# Reshaping a minibinder against citrate lyase holo-[acyl-carrier protein] synthase

One target arginine stands out at this site, with a tyrosine, a leucine and a glutamate from the binder gathered around it. The target is citrate lyase holo-[acyl-carrier protein] synthase from Fusobacteriota, and the binder is a three-helix minibinder of 63 residues.

Target sequence: MINPMDILDARENRAYLQEELIKKFNLPLLVIRANYPGIDKNNEVTKYIIEIMYETILSYISPINIKKIDSFEGIVYLLSIDTSPAVLKKSAVDMETTHPLGRLVDIDILDLNNHTLSRTDLGSPPRRCFICSSPAHNCVRSKKHSLEEILKHIENKVSDYKNLTADHTDRYK

Starting binder: SQKKYYRAFKELYAKYEEKFKKSIDLANLALNYFDLIMDPDLTEKEREELLKEIREIVKNSKF

In silico complex, binder last:
């Protein structure tokens, strides 16, 4: 059984690494993680989500440095990018909202002071629930959707995306 | 800044370890609250309210 403490330890260690990378490169940092509830965060589904969205980011952005972490919190990519934090945040919000798998990731932008930019500071709406249009924190607090329901919803979105892309992009592979 | 929430949740999991061992749903709920708290779109007041909520839920659980 995965211990929730192992996930918290992995996240805390990543927070220290993020500070180190910002100091070392003196550049904003883009951090991408799967947005996957529960204690099982490093699995076939989350790996697929992250690799698709990581490749999507690379199609828009050319990082100066890339760090990949594979831990109990799942796969995380940390990208040092020579672009203003505000421009990066706009791109991150656009990818999270318009890509078919975009709701399934968190793309954080950290400025040179190690502050995470928020959507609302840029005038963007807060994140919605996976399943309904309510704010995400309202659904968690009310227990409106079970963990099983949320995970099934995520698996269905991934399956639908695989079917869509297999039909249109790469029948040879 | 955000380091206090890592400490708070590590203390929560340690204090109620037996409850969390008996209920994966309770452990998952606590982790979901942590994820909400770390959302940069929340105010500090909202984060403190969520921390208070999950502490009471875990304390009052029957496991």
């Amino acid at each position: 059984m995965i211990n929730p403490m192992d996930i918290l330890d992995a996240r805390e260690n990543r927070a220290y690494l993020q500070e180190e990378l910002i100091k070392k490169f003196n550049l904003p940092l883009l951090v991408i993680r799967a947005n996957y509830p529960g204690i099982d965060k490093n699995n076939e589904v989350t790996k697929y989500i992250i690799e698709i969205m990581y490749e999507t980011i690379l199609s828009y952005i050319s990082p100066i440095n890339i760090k990949k972490i594979d831990s109990f919190e799942g796969i995380v990519y940390l990208l040092s990018i020579d672009t203003s934090p505000a421009v990066l945040k706009k791109s991150a919000v656009d990818m999270e909202t318009t890509h078919p798998l975009g709701r399934l990731v968190d793309i954080d932008i950290l400025d040179l002071n190690n502050h995470t930019l928020s959507r609302t500071d840029l005038g963007s709406p807060p994140r919605r629930c996976f399943i309904c249009s309510s704010p995400a924190h309202n659904c968690v607090r009310s227990k409106k959707h079970s963990l099983e329901e949320i995970l099934k919803h995520i698996e269905n979105k991934v399956s639908d995306y695989k079917n869509l892309t297999a039909d249109h992009t790469d029948r040879y592979k | 800044s955000q380091k206090k929430y890592y400490r708070a949740f590590k203390e929560l999991y340690a204090k109620y370890e037996e409850k969390f061992k008996k209920s994966i749903d309770l452990a998952n709920l606590a982790l979901n609250y942590f994820d909400l708290i770390m959302d940069p779109d929340l105010t500090e007041k909202e984060r403190e309210e969520l921390l208070k909520e999950i502490r009471e839920i875990v304390k009052n659980s029957k496991f």

That arginine is R141, and the binder reaches it from helices 2 and 3. Helix 2 also crosses the target loop around G38 and I39, while helix 1 lies along the target helix carrying L8, R11 and E12. All the structures and effects described here come from computation, with nothing measured at the bench.

## Round 1: Y13->F + L36->A

Binder Y13, in helix 1, rests against target P4 and L8, and binder L36, in helix 2, against target H137 and V140. With both replaced, the design is more likely to bind, by the model, and becomes the running best.

F13 keeps the same partners, whose nonpolar side chains have little use for a hydroxyl. A36 retains target H137, which binder L42 now reaches too, perhaps because the smaller side chain allows a closer approach. Neither substitution can be credited alone.

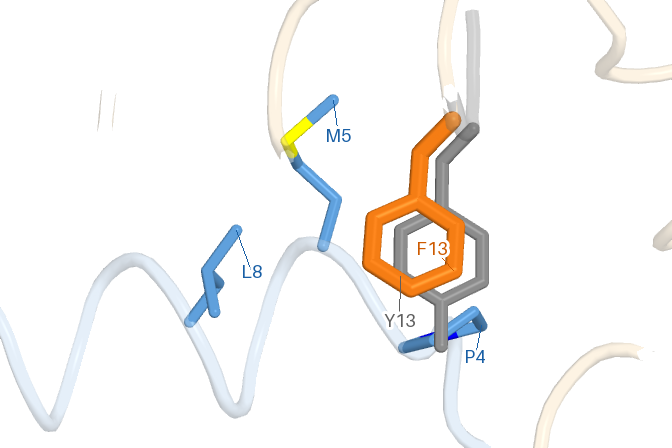
Y13->F beside target P4, M5 and L8, with the old side chain gray, the new one orange and target residues blue. The close-ups each come from a single predicted structure, whose polar contacts are dashed; the discussion ignores those that don't recur across predictions.

## Round 2: Y33->L

From helix 2, the ring of binder Y33 covers target V140 and R141. Leucine here is predicted to be damaging, so the tyrosine stays.

L33 reaches V140 but loses R141. A broad aromatic face probably suits this surface better than a shorter, branched side chain.

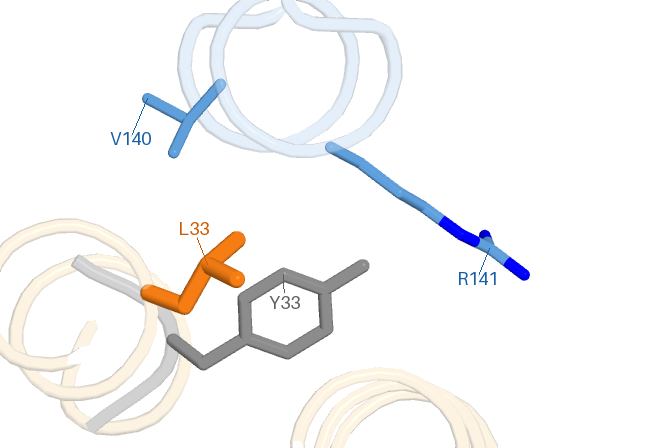
Y33->L with target V140 and R141.

## Round 3: L29->I

Binder L29, in helix 2, lies against target K143. Its isomer is predicted to be tolerated, but brings no gain and is not kept. I29 makes the same contact, suggesting that the position of the branch matters little.

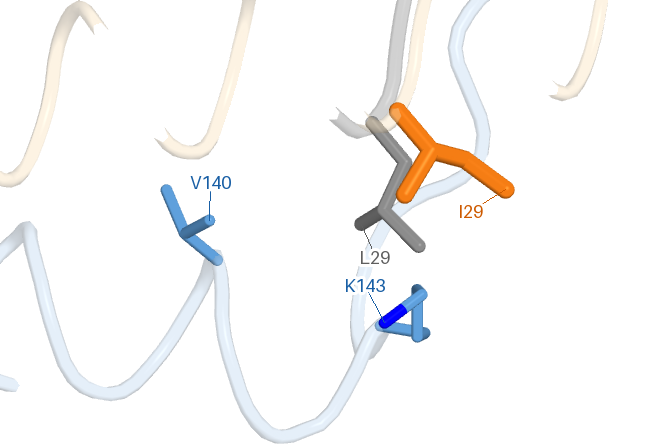
L29->I near target V140 and K143.

## Round 4: E53->D

This substitution shortens binder E53, the helix 3 acid that pairs with target R141. The design is about as likely to bind, by the model, and the running best stands. D53 still forms the salt bridge, so either length apparently delivers the charge.

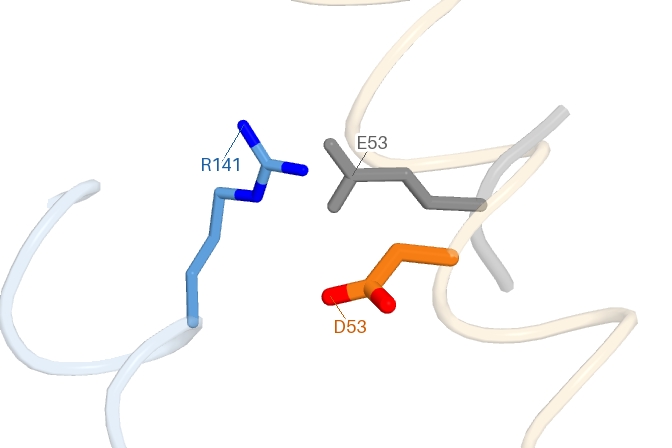
E53->D opposite target R141.

## Round 5: K10->I

In helix 1, binder K10 lies across target M5 and L8 and forms salt bridges with target D9 and E12. Isoleucine makes the design less likely to bind, by the model, and is dropped.

I10 preserves the nonpolar contacts but cannot pair with the acids, which is the likely cost. Lysine serves both halves of this patch, with a hydrocarbon stem and a charged tip.

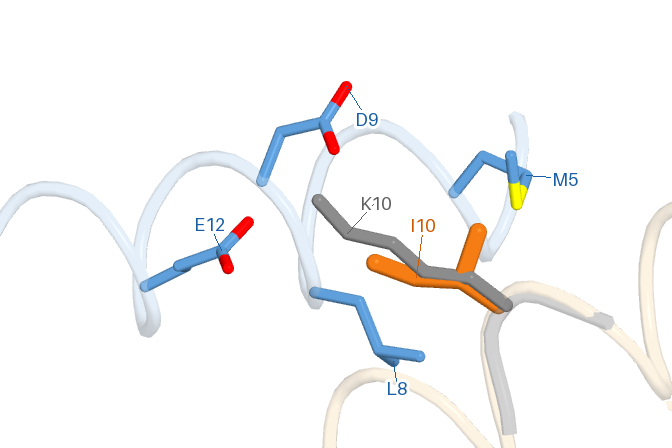
K10->I among target M5, L8, D9 and E12.

## Round 6: L31->M

Binder L31 points from helix 2 toward target P4, I7 and I39. Methionine is predicted to be strongly advantageous, and this design becomes the running best.

M31 keeps those partners and adds target L8, G38 and K41, while binder A27 comes against target I39. The longer, unbranched side chain probably fits more fully between the target's helix and loop.

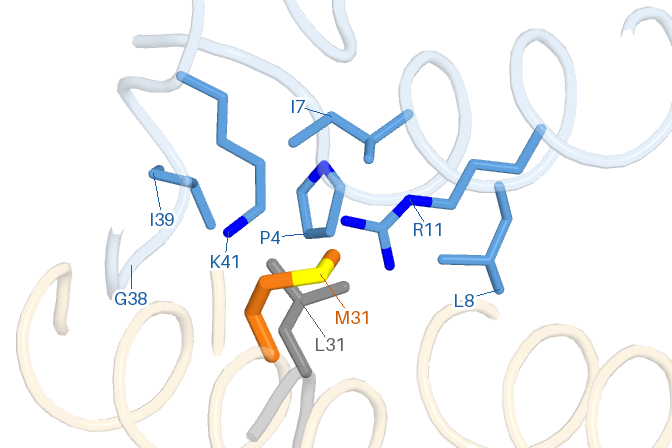
L31->M surrounded by target P4, I7, L8, R11, G38, I39 and K41.

## Round 7: D39->S

Binder D39, in the loop after helix 2, has no lasting contact with the target at this stage. Serine is predicted to be tolerated and is not carried forward. S39 only grazes target R127, presumably too lightly to matter.

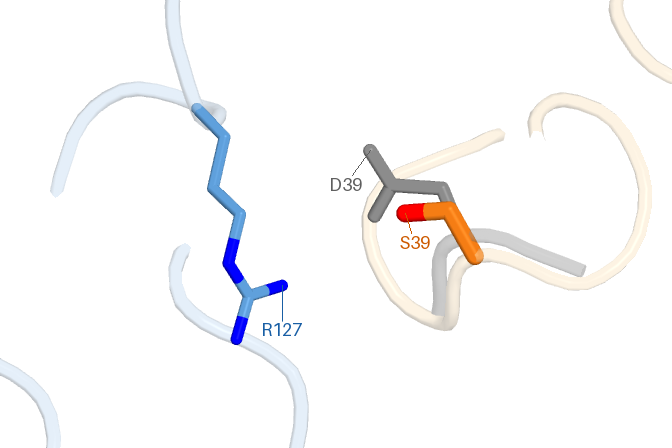
D39->S near target R127.

## Round 8: Y6->F + L50->Y

Binder Y6, in helix 1, meets target L8, R11 and E12, and binder L50, in helix 3, leans on target R141. The pair leaves binding about as likely, by the model, and the running best is unchanged.

F6 keeps the same neighbors, and Y50 adds hydrogen bonding to target H137. Meanwhile binder A36 loses H137, and binder D35 loses its salt bridge to R11. Gains and losses may simply cancel.

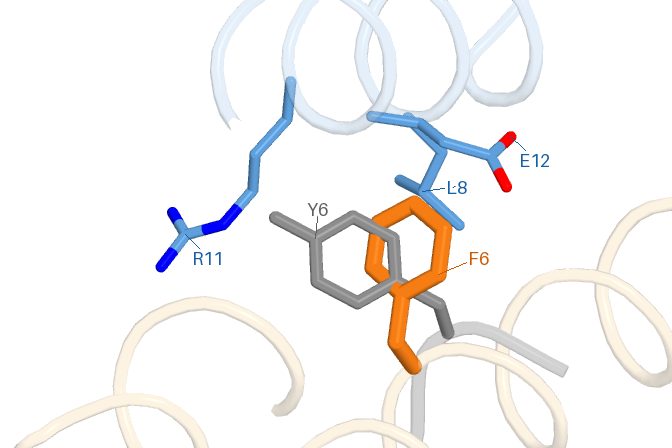
Y6->F with target L8, R11 and E12.

## Round 9: N28->L

Binder N28, in helix 2, sits against target G38 and L147 and hydrogen bonds to the backbone of target I39. With leucine, the design is far less likely to bind, by the model, so asparagine remains.

L28 touches the same residues, but its side chain cannot make the hydrogen bond. Covering a polar backbone group without giving it a partner is a plausible reason for so large a penalty.

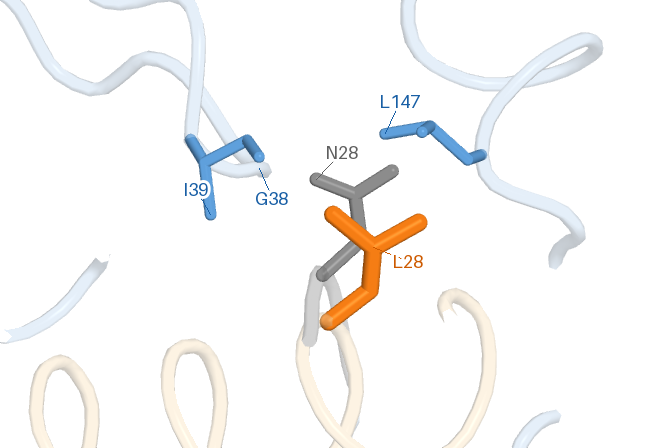
N28->L beside target G38, I39 and L147.

## Round 10: Y6->I

Binder Y6, still against target L8, R11 and E12, now gives way to a smaller aliphatic residue. The substitution is predicted to be advantageous and joins the running best.

I6 keeps R11 and E12 but lets go of L8. Binder Q2 and F34 now engage target R11 as binder D35 releases it, and binder K3 pairs with target E19. Removing the ring may let the start of helix 1 settle closer, which phenylalanine would not have allowed.

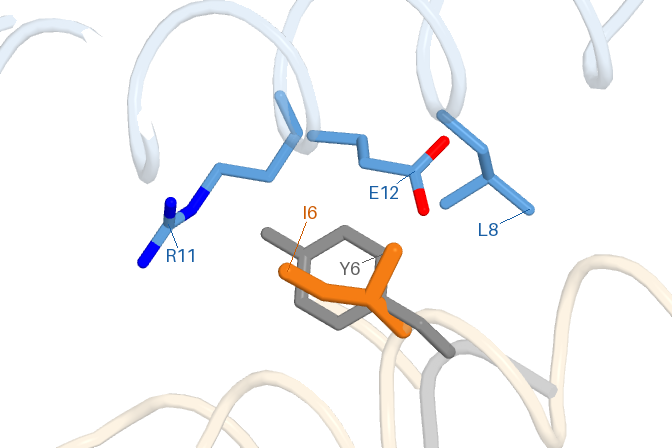
Y6->I against target L8, R11 and E12.

## Round 11: K3->E + N32->D

Binder K3 forms that salt bridge with target E19, and binder N32, in helix 2, hydrogen bonds to the backbone of target G38. Acids at both positions are predicted to be tolerated, though neither is adopted.

D32 keeps the backbone bond, while E3 finds no stable partner. The bridge to E19 seems dispensable, as exposed ion pairs often are.

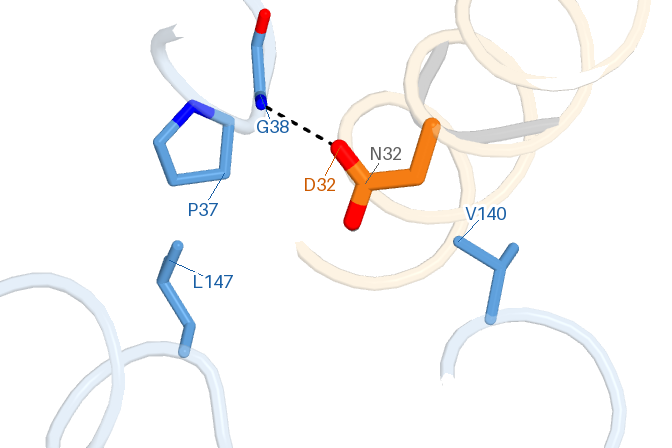
N32->D with target P37, G38, V140 and L147.

## Round 12: F9->L + L50->P

Binder F9, in helix 1, contacts target L8, and binder L50 contacts target R141. Together, the substitutions are predicted to be severely damaging and are discarded.

L9 hardly reaches L8, whereas P50 still meets R141. Proline lacks a backbone NH and may disrupt helix 3, but the thinner packing at position 9 could also contribute, and this round cannot separate them.

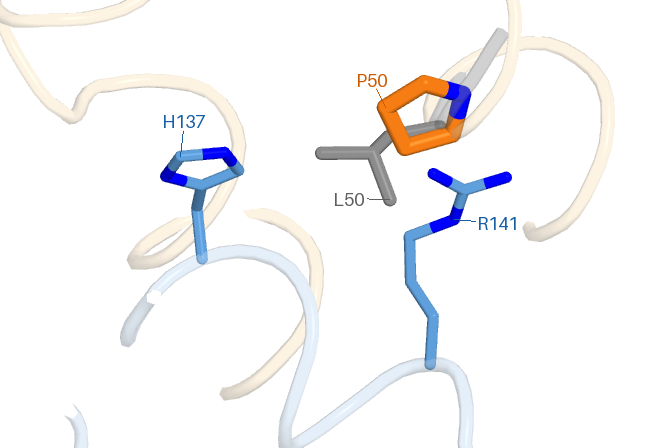
L50->P near target H137 and R141.

## Round 13: L42->N

In the binder's loop, L42 rests on target H137. Asparagine leaves the design about as likely to bind, by the model, and leucine is retained. N42 hydrogen bonds to the same histidine, whose ring can apparently take a polar or a nonpolar neighbor.

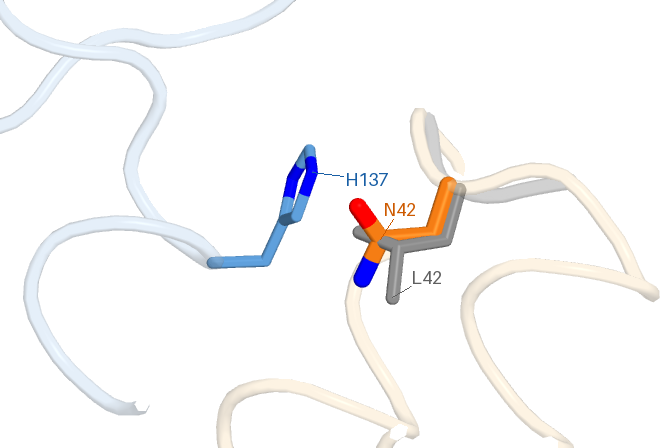
L42->N beside target H137.

## Round 14: E53->D

The substitution from round 4 returns on the current running best, where binder E53 both lies against target R141 and pairs with its charge. It is again predicted to be tolerated and is not kept. D53 holds the salt bridge without the packing, so that extra contact appears to be worth little.

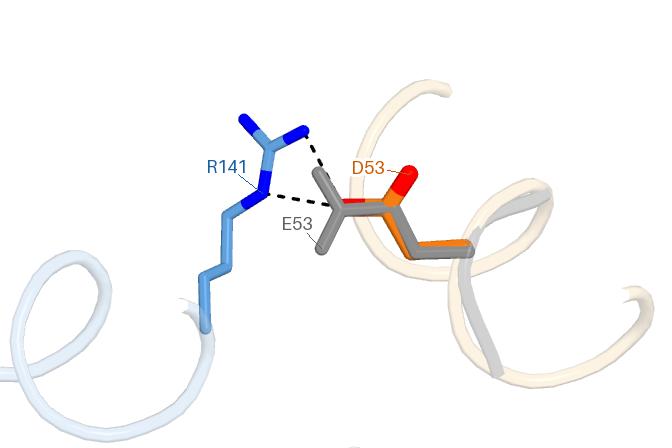
E53->D with target R141.

## Round 15: E46->I + L50->I

On helix 3, binder E46 just brushes target H137, and binder L50 lies on target R141. By the model, the double substitution makes binding no more or less likely, and the running best holds.

I46 makes fuller contact with H137, and I50 keeps R141. Added nonpolar surface here brings no evident reward.

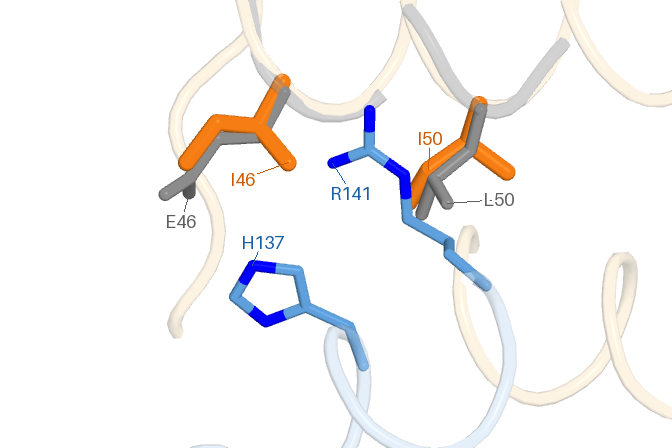
E46->I + L50->I facing target H137 and R141.

## Round 16: P40->S

Binder P40 sits in the loop, against target T116 and S118. Serine is predicted to be damaging, so proline stays.

S40 keeps T116 but loses S118. Proline probably helps both by presenting its ring to the target and by restraining the loop.

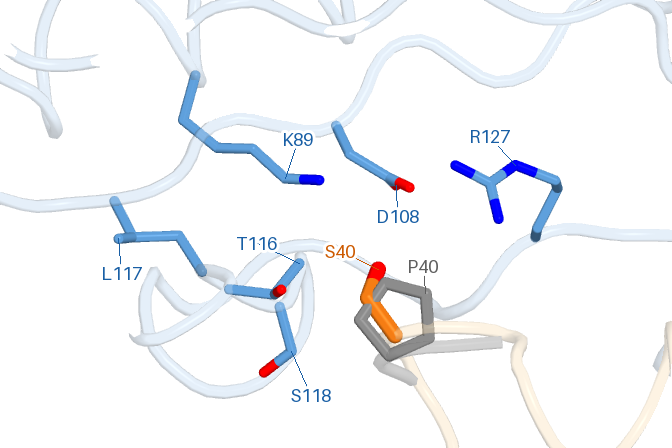
P40->S among target K89, D108, T116, L117, S118 and R127.

## Round 17: I6->E + E49->Q

Binder I6 lies along target R11 and E12, and binder E49, in helix 3, forms a salt bridge with target R141. This variant is less likely to bind, by the model, and is set aside.

E6 gains a salt bridge to R11 but loses E12, and Q49 only skims R141. Repulsion from E12, lost nonpolar surface and the missing charge at position 49 are all possible causes.

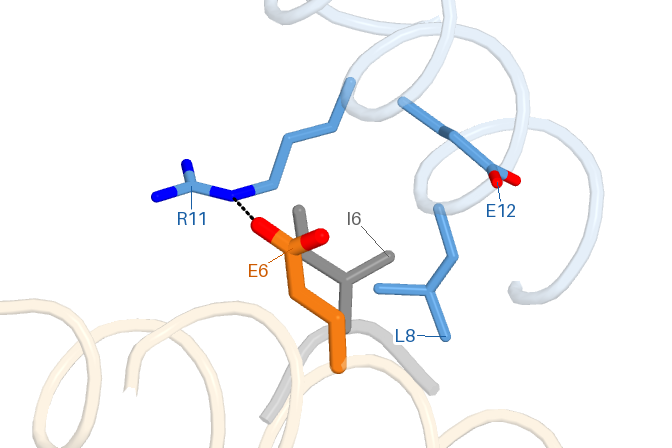
I6->E near target L8, R11 and E12.

## Round 18: L50->S

Binder L50, against target R141, is now changed on its own. Serine is predicted to be tolerated, without displacing the running best.

S50 scarcely meets the arginine, so the leucine's contact seems to contribute little. The penalty in round 12 therefore more likely reflects proline's backbone, the loss of binder F9, or both.

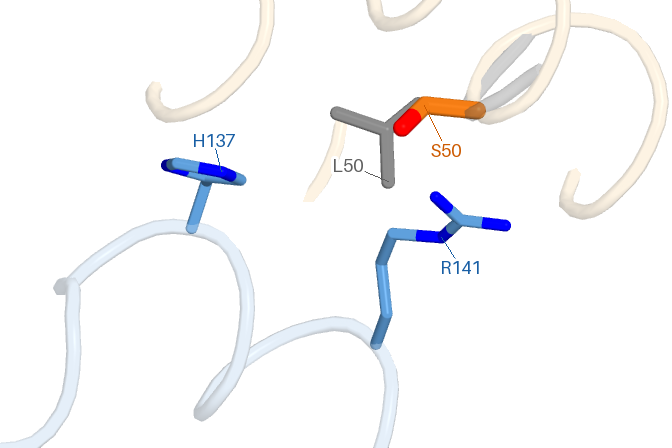
L50->S with target H137 and R141.

## Round 19: Q2->E + K3->L

At the start of helix 1, binder Q2 hydrogen bonds to target R11, and binder K3 pairs with target E19. The new design is about equally likely to bind, by the model, and is not taken forward.

E2 forms a salt bridge with R11 and a hydrogen bond with target T116, while L3 rests on target Y16. This looks like an even trade. Binder E49 also loses its bridge to target R141 at no net cost, hinting that position 6 mattered more in round 17.

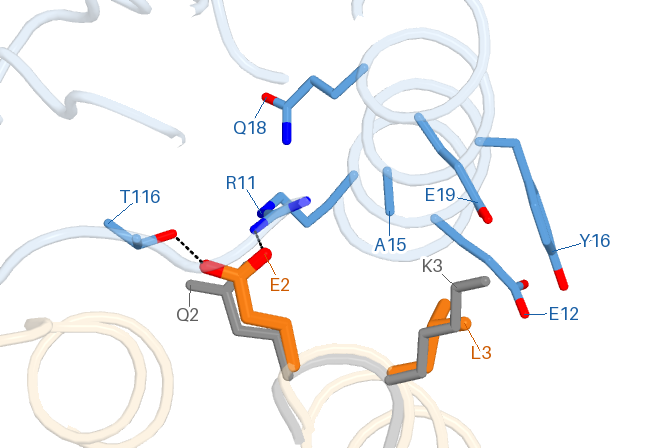
Q2->E + K3->L with target residues including R11, Y16, E19 and T116.

## The overall best design

The best design is the one from round 10, carrying Y6->I + Y13->F + L31->M + L36->A. It is far more likely to bind than the start, by the model, and its interface is predicted with confidence.

Final binder: SQKKYIRAFKELFAKYEEKFKKSIDLANLAMNYFDAIMDPDLTEKEREELLKEIREIVKNSKF

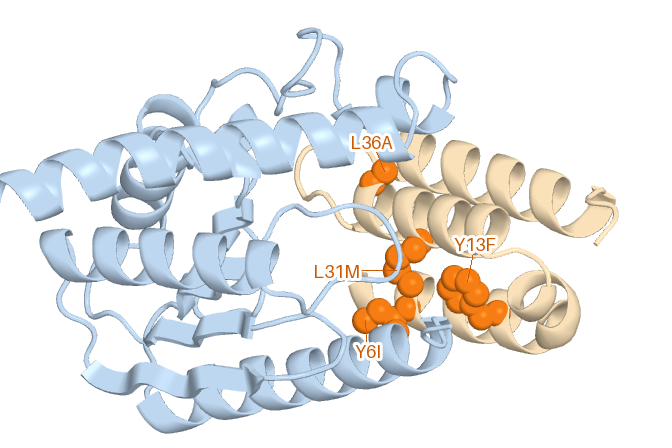
The whole final complex, with the target pale blue, the binder pale orange and the side chains that differ from the start as orange spheres.

## What this target wants from a binder

The predictions favor a close fit between binder helix 2 and the target loop around G38 and I39. Methionine at binder position 31 spans from that loop to target P4 and I7, and asparagine at 28 satisfies the loop's backbone. These positions show the largest effects of any single substitutions.

On binder helix 1, they favor lysine at 10, matching a patch that is both nonpolar and acidic, and a compact hydrophobic residue over a ring at 6. Farther along, tyrosine at 33 suits the surface by target V140 and R141, and proline at 40 suits target T116 and S118. Phenylalanine at 13 and alanine at 36 are supported only as a pair.

Binder positions 2, 3, 29, 32, 39, 42, 46 and 53 accept the alternatives tried, although 53 is only ever tested as an acid, and position 50 accepts tyrosine, isoleucine or serine. New contacts at these places bring no predicted gain.

The predictions argue chiefly against putting a purely hydrophobic side chain where a polar group has a well-placed partner, as at binder positions 10 and 28. They also caution against proline within helix 3, a smaller residue at 9 and an acid at 6, with less certainty because each comes with a second substitution.